# Editing an antibody Fv against a HicB family antitoxin

Target, a type II HicB family antitoxin from unclassified Boseongicola (possibly one domain of it): MPDSFGYPAEITLDEDGRHVVTIPDFGWGATDGATLAEALAEARDLLRELIAGAMREARSLPDPSAPSGQQVLVVPPVQIALKAAFYEAFAGQACRGAASLASSASLRAKCGPC

Starting Fv: VH: DVQLQESGPSLVKPSQTLSLTCSVTGDFIHVSLWSWIRKFPGNRLEYMGYVLQKGRSNYNPSLKSRISITRDTSKNQYYLDLNSVTTEDTATYYCANYNAAYWGQGTLVTVSA VL: DIVLTQSPATLSVTPGNSVSLSCRASQSVDYGLHWYQQKSHESPRLLIKAANILESGIPSRFSGSGSGTDFTLSINSVETEDFGMYFCQQSLSTLRTFGGGTKLEIK

In silico complex, binder last:
């Protein structure tokens, strides 16, 4: 099944009528919008930046939680989702195998950068 | 990895303005919201407010008439100004991200004549 | 205002025993309840997010349960490093509130 890299977002209406958005699975990151539609667009861009940043730092992406309560599933732009799928497939496969069995500098180099 | 550091005076006189700076370093700082939280003597925590990346702020209603939280994105700094302080404002002041997963080390501010 | 009431105010425990700390909200916060630990001269540390999700790097002896108005932080087999203050926090609103805290101390 294709991985869309969707994450549940928490959207809270503040006192001034703006929609504040967080993506709890990443533990940080927030944005807002004046309307729900704007807030959802900002949430997609926020998620793109969170995913891109994690890949730049060679970090694992958090496992997506199932949406609960009034959380809304946010799916990143398809281009970053495809890069993330490639990142997870190669980084997970090569790094786990290389770390447990091999000490070759070339295998470690292939696991490091994205 | 994100690091936060509060700076500012440790002693402020009643009726003056308490001004603190939070300096932030690390990855992903441009996509976060930043907040101020204080801890009073006796271990009571109070969420003071936050500032969005685009500069809009929201404040605890009990402080709204005398608080300002702002930022300078070019310096990765955000600021707390609390006007007309009294001895009841004596507390340890923390900056933190909105989700409060990252906290500064805190700075004790004493308000006394 | 959403008021969070923590009990007990102080809990004395011998290391190795298990404890439970209570947080009651004045109105439903759904799963928007978080737990923090603060040791002397340290900043608060997030333990549990969204009522029952363990924060990365936190020992598995910590767990959270509950929803709505009644929440519990459980520590299975307390270790000496666990003594300190514990706070709950609600995030139903963007302007969050904290409970009054529970002090966990050595018996």

The site includes strand residues T12, D14, R18, V20, T22 and A30 to D32, loop residues E15 and G27 to G29, and helical L46, E49 and L50. Binder residues are labelled VH or VL and numbered sequentially along each chain; unlabelled residues are the target's. All structures and binding effects here were computed, not measured.

## The heavy-chain loops around W28 and A30

Step 1 combined VH V31L, VH Y59K and VL S93T, and came out ahead in the prediction. In CDR-H1, VH V31 had rested against W28, L46 and E49, with a backbone hydrogen bond to A30. Leucine kept all this and reached L50, plausibly filling the hydrophobic patch better. Neither of the other new residues held a steady contact, though the credit could not be divided. All three edits entered the parent sequence.

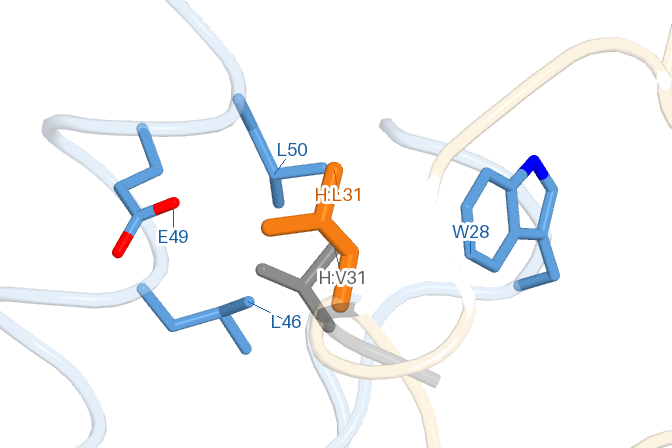
VH V31L beside W28, L46, E49 and L50, with the old side chain gray, the new one orange and target residues blue. These views use one predicted model apiece and draw its polar contacts as dashes; some don't hold up in repeat predictions, and the text doesn't count them.

In step 2, VH N97H sent computed binding sharply down. The CDR-H3 asparagine had only grazed W28, whereas histidine lay against it and hydrogen-bonded to its backbone. VH Y50 lost contact with V20, but the contacts hardly explained so large a drop.

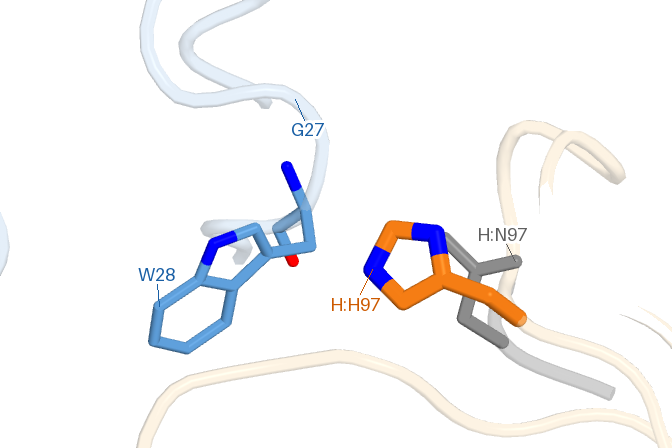
VH N97H near G27 and W28.

Step 3, VH Q53L, was predicted to be harmful. The CDR-H2 glutamine had hydrogen-bonded to the A30 backbone and leaned on T31. Leucine kept only the main-chain bond to D32, and VH H30 lost its bond to E49. A nonpolar side chain probably left this strand's polar groups unsatisfied.

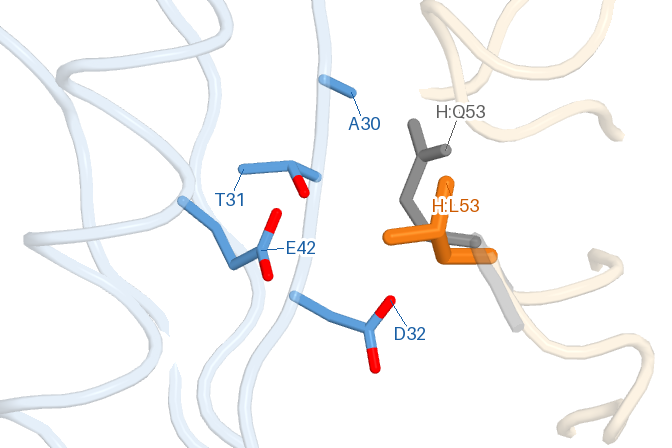
VH Q53L with A30, T31, D32 and E42.

With VH S32D in step 4, computed binding went up greatly, and the edit was kept. Serine had touched W28 and bonded to its backbone. Aspartate lay against both W28 and G29 and bonded to the G29 backbone instead, while VH L33 gained V20 and VH Y98 gained A30. A carboxylate accepts hydrogen bonds well from backbone amides, so it may have seated the loop more snugly.

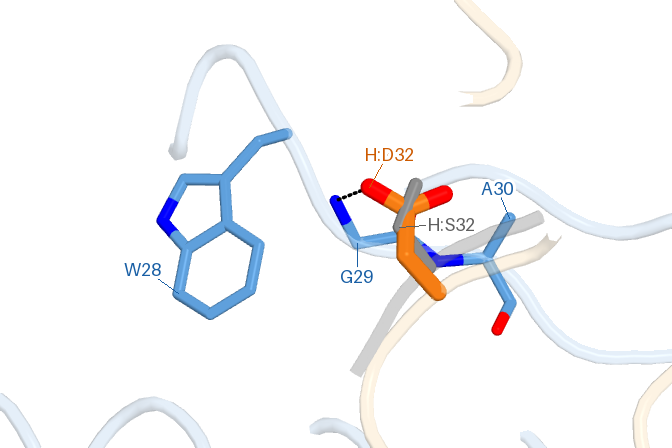
VH S32D with W28, G29 and A30.

Step 5 made VH D32N, VH L33F and VH R56K, and was far inferior by the score. Asparagine lost the G29 bond. Phenylalanine added T31 and D32 to leucine's contacts with V20 and A30, and lysine traded arginine's closeness to R18 for a salt bridge with D16. VH Q53 also lost both hydrogen bonds, and VH L31 left W28. The lost backbone bonds may have outweighed the gains.

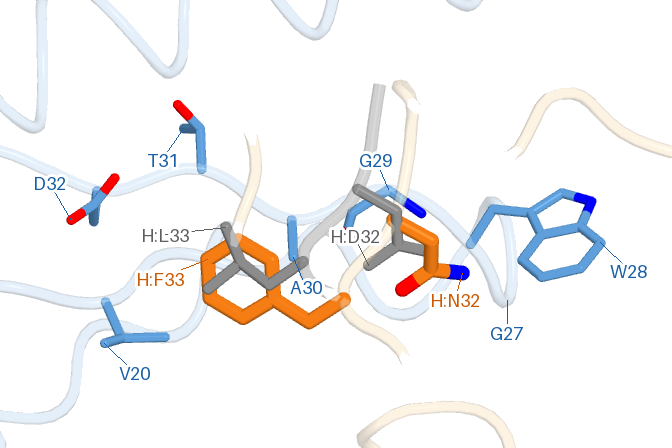
VH L33F and VH D32N among V20 and G27 to D32.

## CDR-L3 and the strands around V20

VL T94I with VL L95F, step 6, came out far behind in the prediction. Threonine had sat against T12, D14 and V20; isoleucine kept the first two but lost V20. Phenylalanine pressed on E15, which leucine had only brushed. Either the lost contact or extra hydrophobic bulk beside acidic residues could have been responsible.

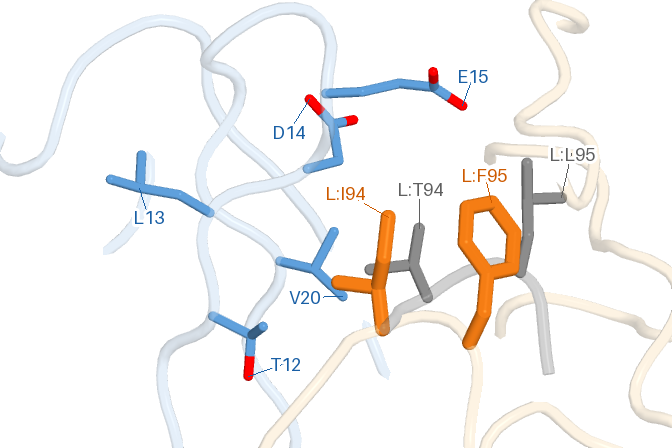
VL T94I and VL L95F near T12, D14, E15 and V20.

Step 7 paired VH L33S with VL T94N, and computed binding fell steeply. Serine gained a hydrogen bond to the A30 backbone and asparagine one to T12, but both lost V20. VH L31 also slipped off W28 and L46. The new polar bonds apparently did not repay the lost nonpolar contact.

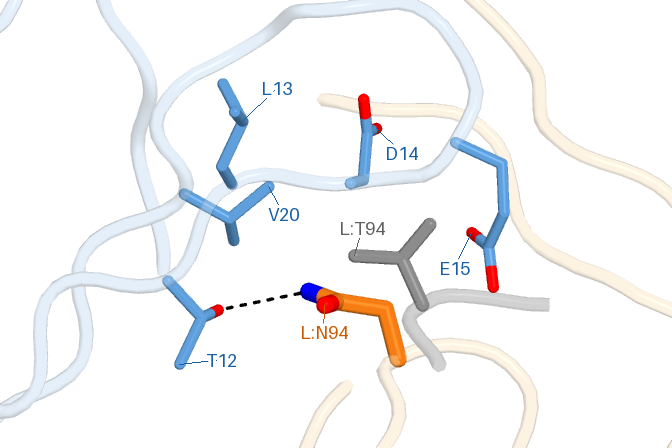
VL T94N near T12, D14, E15 and V20.

## The rim of the site

In step 8, VH F28I and VH N58S proved superior by the score and joined the parent sequence. Isoleucine lay against W28 as phenylalanine had, so an aromatic ring seemed unnecessary there. In CDR-H2, asparagine had touched and hydrogen-bonded to D14, while the smaller serine bonded to E15. These modest changes did not reveal which edit helped.

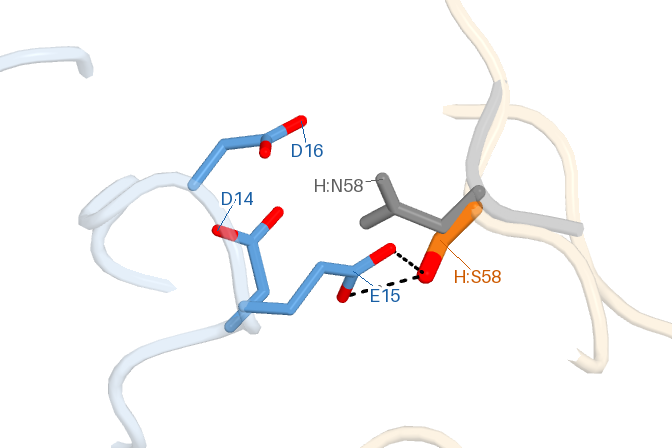
VH N58S beside D14, E15 and D16.

Computed binding went down in step 9, with VH H30R and VH A101Q. Arginine turned histidine's hydrogen bond with E49 into a salt bridge, and glutamine settled against G27, which alanine had scarcely reached. The contacts did not account for the loss, though long, flexible side chains do pay a price for being held still.

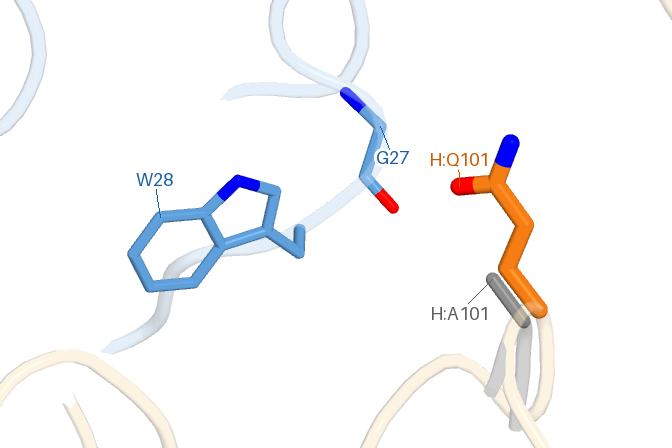
VH A101Q near G27 and W28.

Step 10, VH I28Y plus VL T94V, was predicted to be very harmful. Tyrosine only skimmed W28 and the target's R56, giving up isoleucine's firmer hold on W28. Valine, though shaped like threonine, kept D14 but lost T12 and V20, hinting that the hydroxyl helped position this residue. A new salt bridge from VH D27 to the target's R56 did not rescue the pair.

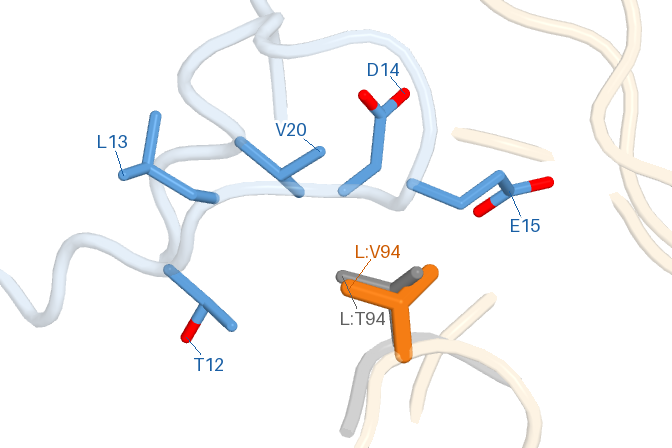
VL T94V near T12, D14, E15 and V20.

## The central strand and CDR-L3

VH Q53T in step 11 was predicted to be harmless but no help, so glutamine stayed. Threonine lost the A30 bond, kept the T31 contact and the main-chain bond to D32, and added another hydrogen bond to D32. Set beside the leucine result, this suggested a need for a polar side chain, with some freedom in its partner.

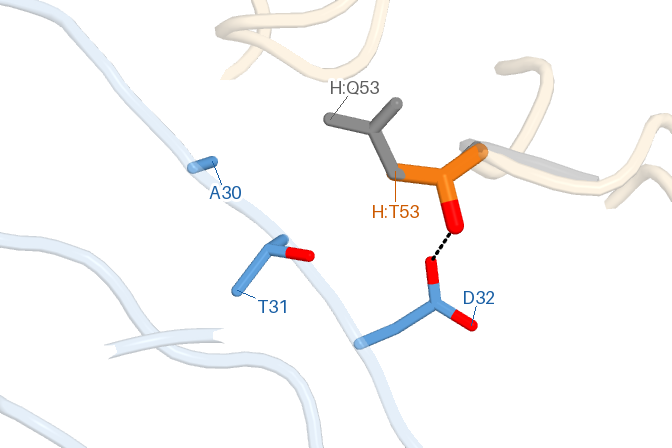
VH Q53T with A30, T31 and D32.

Step 12 introduced VH L33I and VL L95H, and came out behind in the prediction. Isoleucine kept A30 but exchanged V20 for T31, while histidine, like leucine, hardly met E15. VL T94 also lost V20, and VH Q53 its main-chain bond to D32. Branching closer to the backbone may have suited VH 33 poorly, though that edit was not isolated.

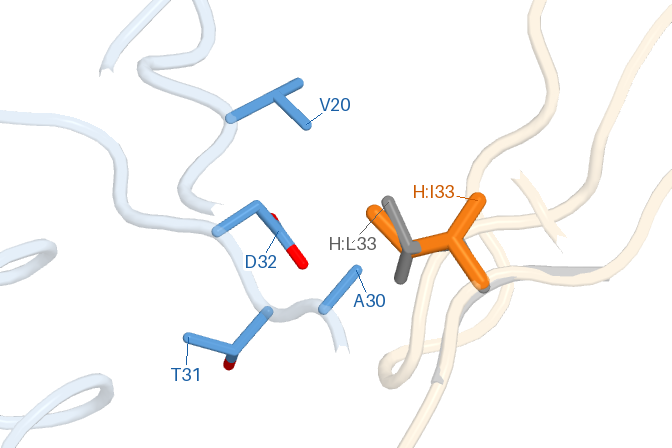
VH L33I with V20, A30, T31 and D32.

VH D32G with VL L95I, step 13, was inferior by the score. Glycine lost the G29 bond and merely brushed W28 and A30, and isoleucine gave up leucine's faint contact with E15. VH L33 left V20, VH Y98 left A30, and VH S58 lost its bond to E15.

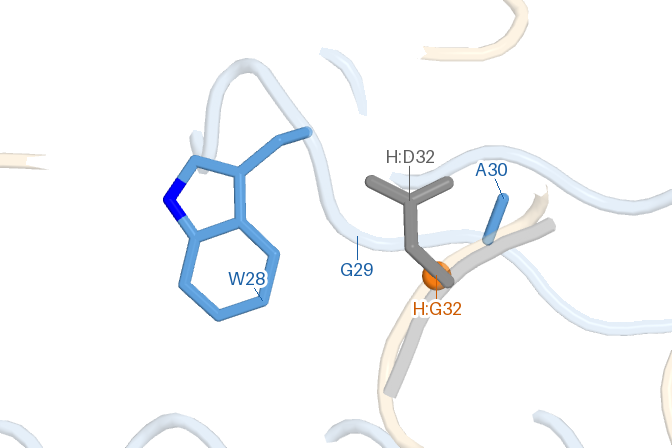
VH D32G with W28, G29 and A30.

Step 14, VL L92T, left computed binding about level and was not kept. Both residues made only glancing contact with T12, so this CDR-L3 position probably contributed little.

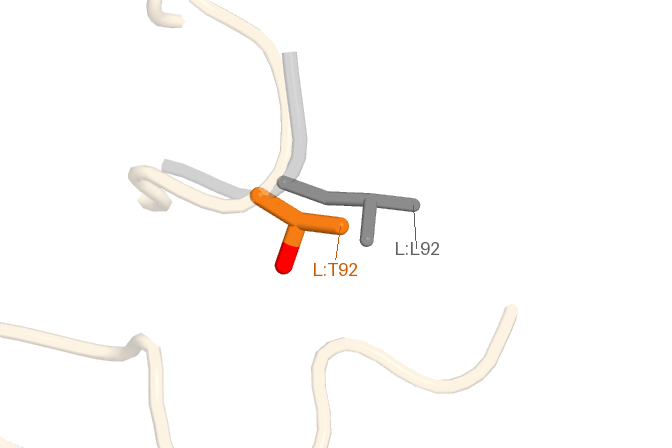
VL L92T, with no target residue close enough to draw.

In step 15, VH D32G alone came out far behind in the prediction. The G29 bond disappeared again, as did the contacts of VH L33 with V20 and VH Y98 with A30, reversing the gains of step 4. New CDR-H3 contacts with G27 and W28 did not compensate. Aspartate thus appeared to organize its neighbors as well as bond directly. Why the loss was milder in step 13 was unclear.

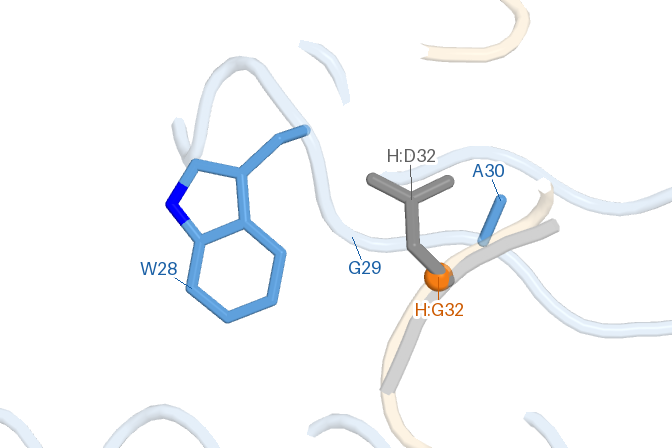
VH D32G near W28, G29 and A30.

## CDR-H2 beside R18

Step 16, VH R56E, finished roughly even by the score, and arginine stayed. It had lain against the like-charged R18; glutamate formed a salt bridge there, and VH L52 gained contact with R18. Nearby D14 and D16 may have offset the benefit of reversing the charge.

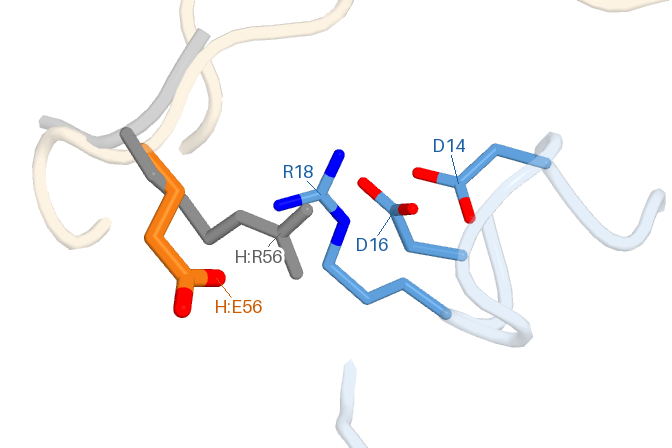
VH R56E with D14, D16 and R18.

## What this target wants from a binder

The best design was the parent sequence from step 8, carrying VH F28I, V31L, S32D, N58S and Y59K, plus VL S93T. It came out far ahead of the start in the prediction, with a confidently modelled interface.

Final Fv: VH: DVQLQESGPSLVKPSQTLSLTCSVTGDIIHLDLWSWIRKFPGNRLEYMGYVLQKGRSSKNPSLKSRISITRDTSKNQYYLDLNSVTTEDTATYYCANYNAAYWGQGTLVTVSA VL: DIVLTQSPATLSVTPGNSVSLSCRASQSVDYGLHWYQQKSHESPRLLIKAANILESGIPSRFSGSGSGTDFTLSINSVETEDFGMYFCQQSLTTLRTFGGGTKLEIK

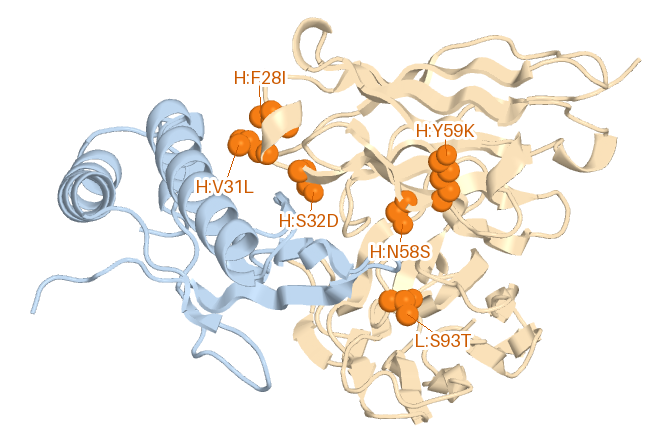
The final complex, with the target pale blue, the binder pale orange and side chains that differ from the start as orange spheres.

The predictions most clearly favored aspartate at VH 32, bonded to the G29 backbone, and a polar residue such as glutamine or threonine at VH 53. From combined edits, they also favored aliphatic side chains at VH 28 and 31 against W28, a small polar residue at VH 58, and VH L33 and VL T94 against V20. VH Y98 and Y102 supplied aromatic contact with V20 and W28, respectively, but were never varied.

They disfavored glycine at VH 32, leucine at VH 53, histidine at VH 97, and combinations that pulled VH 33 or VL 94 away from V20. Designs that added salt bridges showed no predicted gain, so the safer course was to preserve the backbone hydrogen bonds and the close fit around W28 and V20.